# Designing a minibinder against ribosomal protein bS6

The target is small ribosomal subunit protein bS6 from Candidatus Cloacimonadota.

Target sequence: MENKTERNAMKKFYESMIIIKPLSEEETNQTIETVKNFLTEREAEIDNVNVWGLRRLAYEIEKQADGYYVILYFTLEPNHIKALENFYRLNENIIRFNVIKKDKK

Starting binder sequence: SEEERVRALIMILRFILMNLPELIRELAKEARGPVRELVRHYRKVRRELERMVEEGKSLEELEEFKQRVIEESWRVVKRVKRAIEEVLAGQ

Predicted complex (target, then binder):
């Protein structure tokens, strides 16, 4: 049986912002759910998902002038961050992303 | 509340502005000279945003700033990309 205390001590708090192509509300929601599922499958604890909605981009990205902005707050073992970033990169509906480790407060 | 909306807009503006350094890094791989204009633009708008935050500008003022920054960024990026194309075509 794994030591849950030891595993929890390794999890860190993250803020992740993503920009989703504004194809449809349903496709946008599906993308968000796919990201949430990716995280929970890796034992992430999702604190909050803030959907800020459709916003004009600062420059054209992948032929889009607008993007659907989402901010996720979660805890996750750091060894899954590279996989998360690769998952974002491979998702055709996610045009930009970042992942920032936050101090716990 | 309006205070919550102001904080959210500031977060969005900071994220929007963070896309410019990413573009700067990408374009600099192609040609560094033309990219200097985009660096100057980014530095200017970043400083202006932080000043507006410090001064406690209103939601309306921040929305107007956002619109102006987006319009200026599109123009600057278009000029920089064109200048890069000219440099590469001369090689």
């Amino acid at each position: 049986m794994e030591n849950k205390t030891e595993r929890n001590a390794m999890k860190k708090f993250y803020e992740s912002m993503i920009i989703i192509k504004p194809l449809s509300e349903e496709e946008t929601n599906q993308t968000i759910e796919t990201v949430k599922n990716f995280l929970t499958e890796r034992e992430a604890e999702i604190d909050n998902v803030n959907v800020w909605g459709l916003r004009r981009l600062a420059y054209e990205i992948e032929k889009q002038a607008d993007g659907y902005y989402v901010i996720l707050y979660f805890t996750l073992e750091p060894n899954h961050i590279k996989a998360l970033e690769n998952f974002y990169r491979l998702n055709e509906n996610i045009i930009r992303f970042n992942v920032i480790k936050k101090d716990k407060k | 509340s309006e205070e919550e909306r102001v904080r959210a807009l500031i977060m969005i503006l900071r994220f929007i502005l963070m896309n410019l350094p990413e573009l700067i890094r990408e374009l600099a791989k192609e040609a560094r000279g033309p990219v200097r204009e985009l660096v100057r633009h980014y530095r200017k708008v970043r400083r202006e945003l932080e000043r507006m935050v410090e001064e406690g500008k209103s939601l309306e003022e921040l929305e107007e700033f956002k619109q102006r920054v987006i319009e200026e960024s599109w123009r600057v990026v278009k000029r920089v990309k064109r200048a890069i194309e000219e440099v590469l075509a001369g090689q």

All structures and changes in binding described here are predictions, not measurements.

## 1. L9M

Problem: What does L9M, in helix 1 of the starting binder, do?

Solution: Predicted binding is essentially unchanged. Neither leucine nor methionine keeps a steady hold on the target here, which probably explains the indifference. The starting binder remains the best design so far.

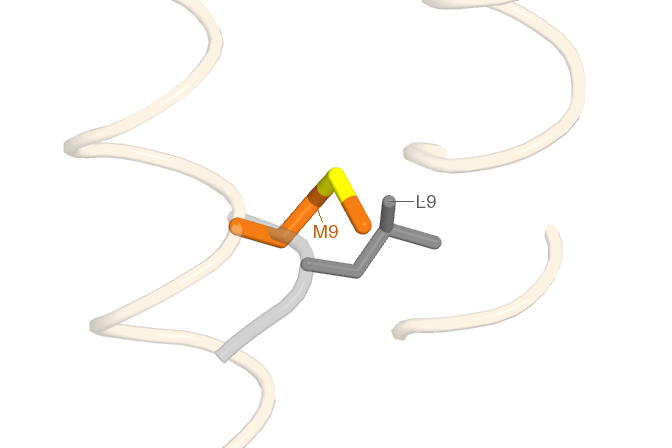
L9M, with the old side chain gray and the new one orange; target residues, otherwise blue, are too distant to draw. Each close-up shows one of several predicted models, with close polar atoms joined by dashes; some don't hold up in repeat predictions, and the text doesn't count them.

## 2. F15L and I70A

Problem: How does the binder fare with smaller side chains, F15L in helix 1 and I70A in helix 3?

Solution: This mutant is a poorer predicted binder and is dropped. F15 lies against target M17, I19, Y69 and N98, and I70 against target R56. Trimming them plausibly leaves gaps, but the mutant cannot be placed reliably, and neither replacement can be blamed alone.

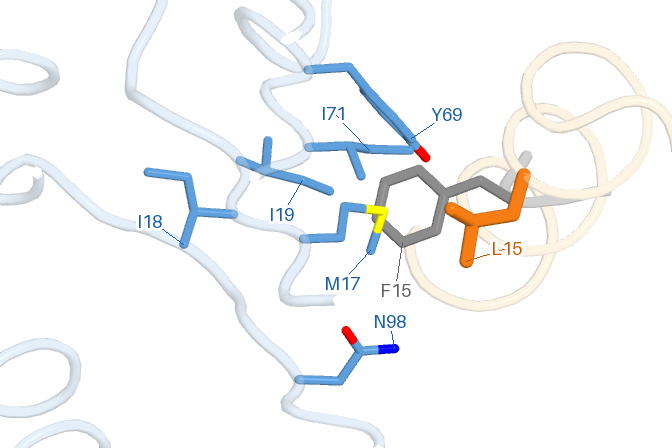
F15L among target M17, I19, Y69 and N98.

## 3. L9M, N19L and Q67E

Problem: What happens when L9M is combined with N19L in helix 1 and Q67E in helix 3?

Solution: Predicted binding is improved, and all three replacements are carried forward. Like the asparagine, binder L19 touches target Y59 and makes a backbone hydrogen bond to it, but it also reaches target I61 and R96. Leucine may better suit their nonpolar portions, though its contribution is not isolated.

Binder M9 now meets target W52, while position 67 still has no lasting contact. Binder I12 gains target I71, and binder I16 loses target A58.

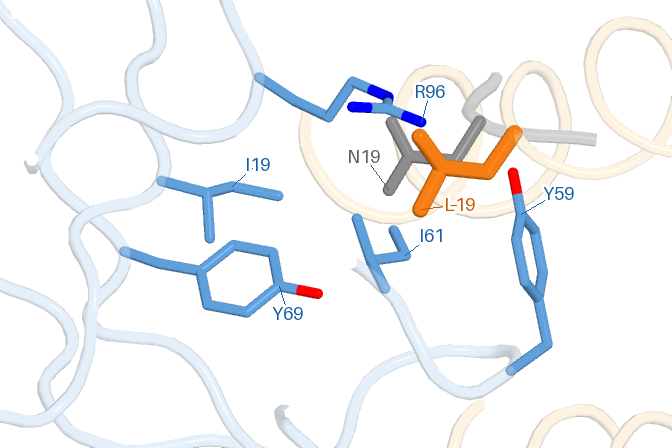
N19L beside target Y59, I61 and R96.

## 4. M11Y

Problem: How does M11Y, in helix 1, compare with the best design so far?

Solution: It comes out far behind in the prediction. Binder M11 rests on E15, M17 and I71 of the target's strands, whereas the mutant has no dependable bound structure. A rigid ring may not fit where flexible methionine does.

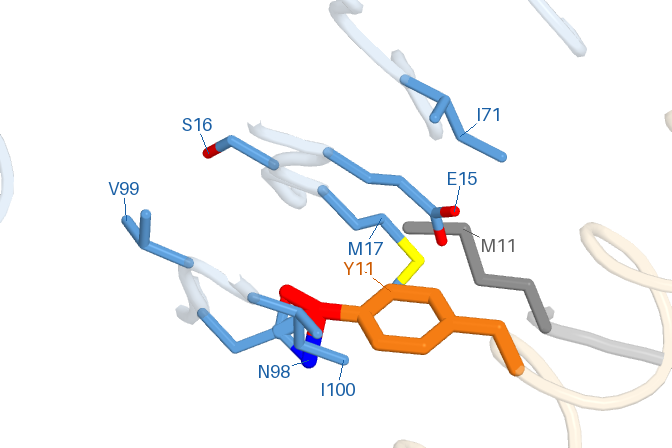
M11Y near target E15, M17 and I71.

## 5. L23V

Problem: Does L23V, exchanging one aliphatic residue for another in helix 1, matter?

Solution: The predicted effect is strongly negative, so L23 stays. It leans on Y59 in a target loop; the valine's contacts are uncertain. Valine is shorter and less favorable in helices, so it could lose that contact or unsettle the helix.

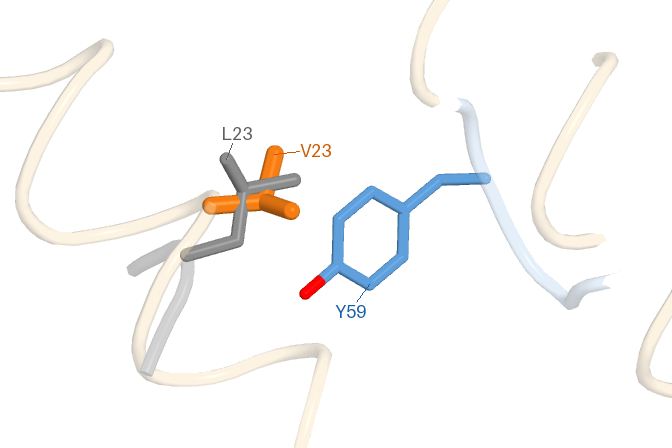
L23V next to target Y59.

## 6. M11R and W74R

Problem: What follows from adding arginines through M11R in helix 1 and W74R in helix 3?

Solution: Predicted binding is greatly reduced, and neither is kept. Binder W74 spreads across target R56, A58, Y59, E60 and A65 and hydrogen-bonds to the backbone of target L57. No convincing complex emerges for the mutant. Losing that broad ring could be costly, as could bringing charge to binder position 11, against target M17 and I71.

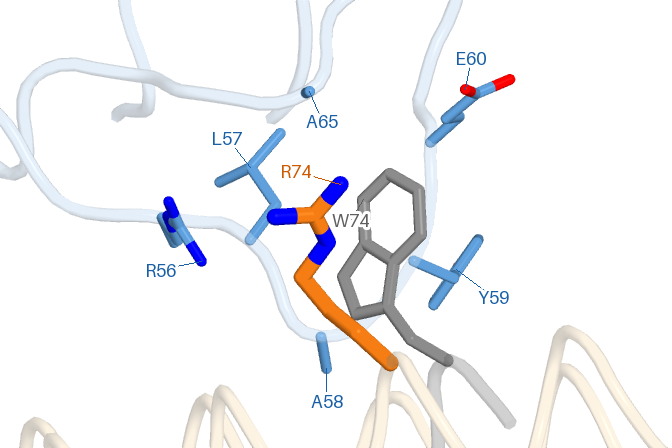
W74R along target R56 to E60 and A65.

## 7. I16M, L20M and E22R

Problem: How do I16M, L20M and E22R, all in helix 1, affect the design?

Solution: Together they are expected to reduce affinity sharply and are discarded. Binder I16 touches target Y69, binder L20 touches target Y59, and binder E22 forms a salt bridge with target R96. Charge reversal could turn that attraction into repulsion, but the mutant's placement is unresolved, and the methionines may contribute.

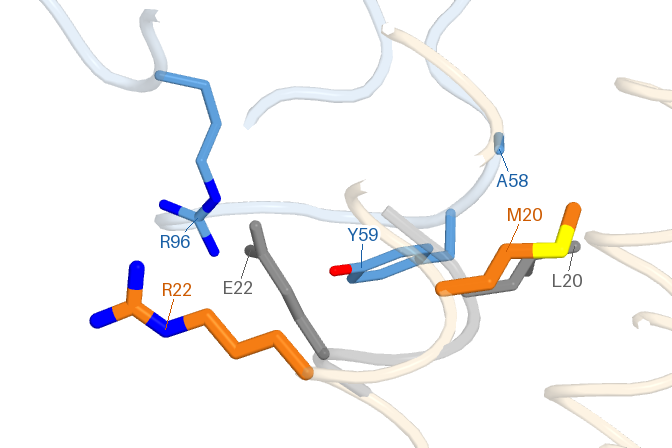
E22R and L20M overlaid on the earlier design's pose, with target A58, Y59 and R96.

## 8. A8D and L19I

Problem: What is the effect of pairing A8D with L19I in helix 1?

Solution: The mutant is a much poorer predicted binder and is set aside. Binder A8 sits against target W52, a surface that may disfavor charged aspartate. Isoleucine branches closer to the backbone than leucine and might disturb the fit of binder position 19 against target Y59, I61 and R96. Without a trustworthy mutant structure, both explanations stay open.

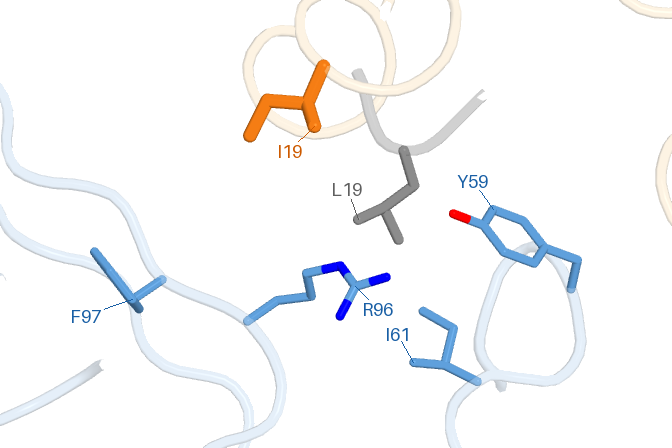
L19I superimposed on the earlier design's pose, near target Y59, I61 and R96.

## 9. M11Q and I16K

Problem: How does helix 1 respond to the polar replacements M11Q and I16K?

Solution: The predicted effect is large and negative, so both are rejected. M11 covers target E15, M17 and I71, and I16 covers target Y69. The new contacts cannot be assigned, but polar groups may pay a price for shedding water against this mostly nonpolar surface.

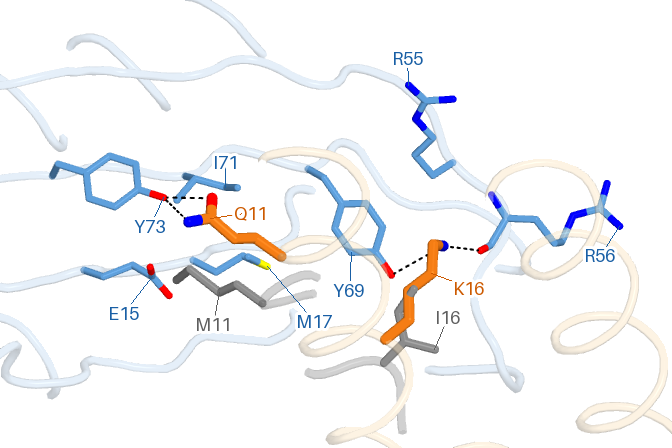
M11Q and I16K with target E15, M17, Y69 and I71.

## 10. E22M

Problem: What does removing a charge from helix 1 with E22M do?

Solution: Predicted binding is much reduced, and E22 is retained. Methionine cannot reproduce its salt bridge with target R96, and the mutant finds no clear binding position. Since this replacement comes alone, it suggests that the charge pair matters.

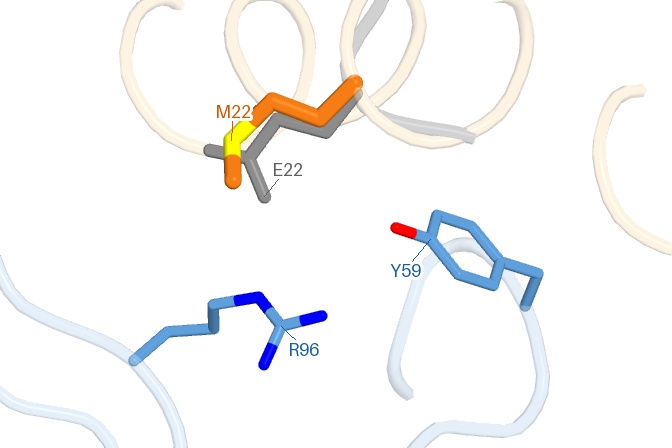
E22M laid over the earlier design's pose, beside target Y59 and R96.

## 11. M11W

Problem: Does M11W, a larger hydrophobic residue in helix 1, help or hurt?

Solution: It is expected to reduce affinity greatly, so M11 stays. How the mutant would sit is unclear. As with tyrosine, the space that methionine fills against target E15, M17 and I71 may be too tight for an aromatic side chain.

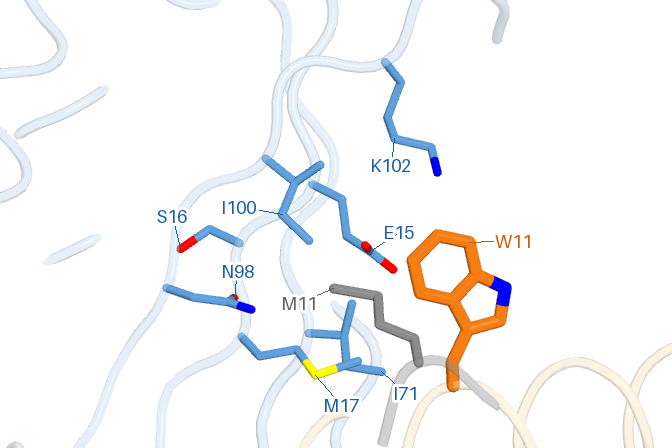
M11W amid target E15, M17, I71 and I100.

## 12. M9N

Problem: How does M9N, a smaller, polar residue in helix 1, fare?

Solution: It comes out far ahead in the prediction and becomes the best design so far. Both side chains touch target W52. Elsewhere, binder I16 trades target Y69 for A58, and binder M18 gains target N98, while binder I12 and L19 lose target I71 and I61, respectively. These shifts do not readily explain so large a gain.

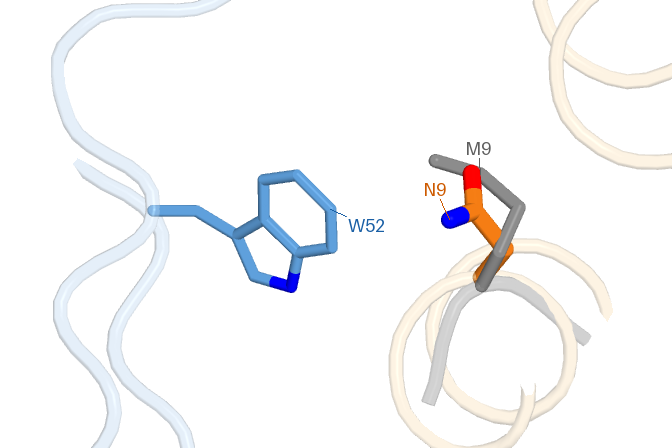
M9N beside target W52.

## 13. M18E, K66R and I70V

Problem: What results from M18E in helix 1 with K66R and I70V in helix 3?

Solution: The mutant is a better predicted binder, and all three are adopted. E18 keeps methionine's contact with target N98 and adds a hydrogen bond to it. K66 sat near the like charge of target R55, whereas R66 just grazes target W52. V70 preserves the contact with target R56, and binder M11 exchanges target S16 and M17 for Y73. The hydrogen bond or eased repulsion may help, but their effects cannot be separated.

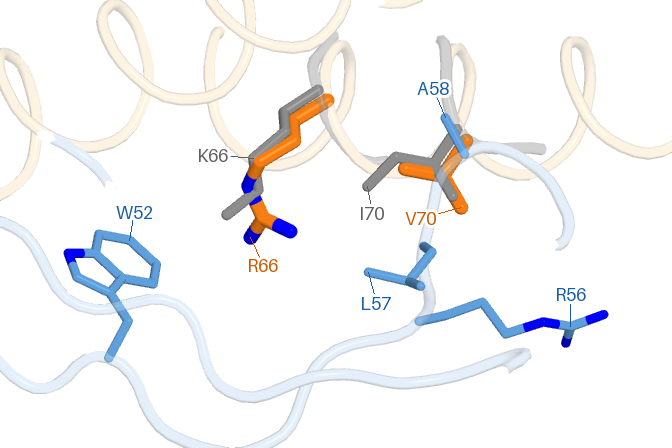
I70V and K66R with target W52, R56, L57 and A58.

## 14. R7Q and S73G

Problem: What do R7Q in helix 1 and S73G in helix 3 do together?

Solution: Their predicted effect is strongly negative, and neither is kept. Q7 loses arginine's salt bridge with target E15, and G73 only brushes target A58, where serine sat closely. Binder M11 and L19 also stop packing against target Y73 and Y59, respectively. New contacts, including a salt bridge from binder K81 to target E60, apparently do not compensate. The lost charge pair or glycine's loosening of the helix could be responsible.

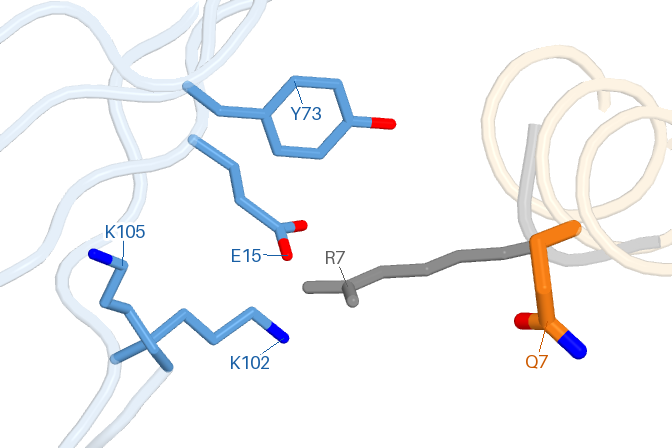
R7Q near target E15, Y73, K102 and K105.

## 15. M11R, L19Q and V70I

Problem: How do M11R and L19Q in helix 1 fare alongside the helix 3 reversion V70I?

Solution: This mutant falls far behind in the prediction and is dropped. M11 contacts target E15, I71 and Y73, L19 contacts target Y59 and R96, and V70 contacts target R56; their successors cannot be located reliably. Earlier designs accommodated I70 and a polar residue at 19, so M11R is a reasonable but unproven suspect.

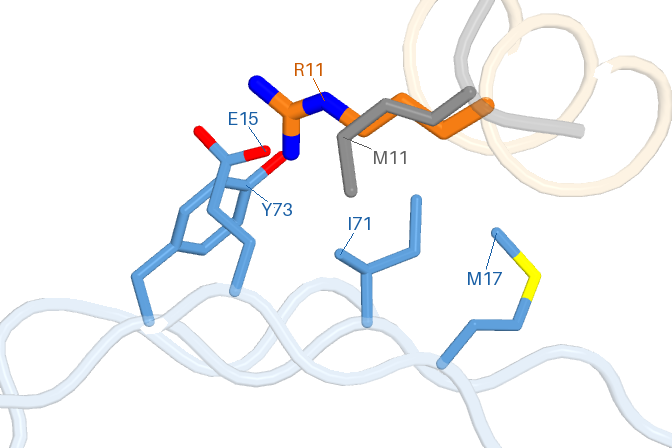
M11R overlaid on the earlier design's pose, among target E15, M17, I71 and Y73.

## 16. A8G and N9M

Problem: What happens when A8G accompanies N9M, which returns methionine to this spot in helix 1?

Solution: The pair is expected to enhance affinity and is kept. A8 rested on target W52, while G8 only skims target W52 and I71; M9 touches W52 as asparagine did. Binder V70 gains target L57 and A58, while binder W74 loses its packing against L57 and a backbone hydrogen bond with A58. Asparagine was strongly preferred beside A8, so glycine may make room for a fit that suits methionine, although A8G is never tested alone.

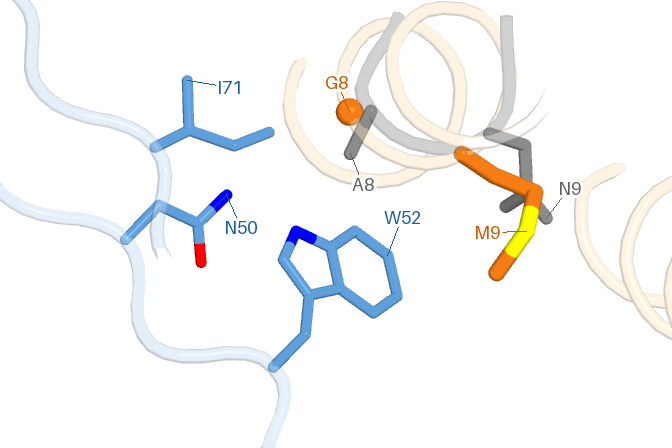
A8G and N9M with target N50, W52 and I71.

## What this target wants from a binder

The best design overall is mutant 16, which carries A8G, L9M, M18E, N19L, K66R, Q67E and I70V. It is a far better predicted binder than the start, with a confidently modelled interface.

Final sequence: SEEERVRGMIMILRFILELLPELIRELAKEARGPVRELVRHYRKVRRELERMVEEGKSLEELEEFRERVVEESWRVVKRVKRAIEEVLAGQ

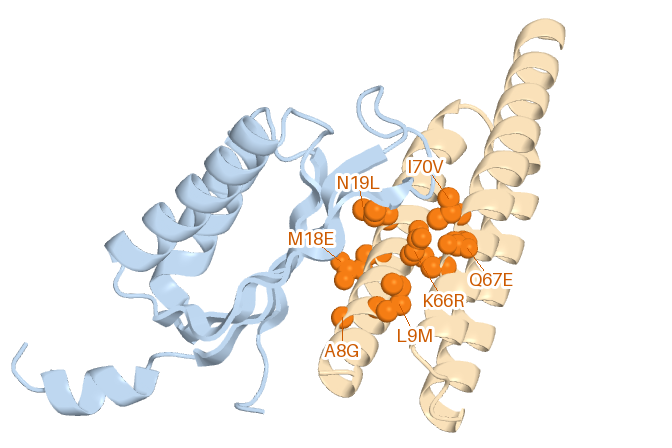
The final complex, with the target pale blue, the binder pale orange and side chains that differ from the start as orange spheres.

The predictions favor hydrophobic side chains from binder helix 1 against the target's strands: flexible M11, aliphatic I12 and aromatic F15. At the target's loop, they favor binder leucines 19, 20 and 23 around target Y59, with binder I16, V70, S73 and the broad W74 ring around target A58. Near target W52, the preference at binder position 9 appears to depend on its small neighbor at 8.

The favored polar pairings are binder E22 with target R96 and, less certainly, binder R7 with target E15 and binder E18 with target N98. Single replacements argue against aromatic residues at binder position 11, valine at 23 and loss of the acid at 22. Combined replacements caution more tentatively against polar residues at 11 and 16, aspartate at 8, glycine at 73, and giving up the rings of F15 and W74.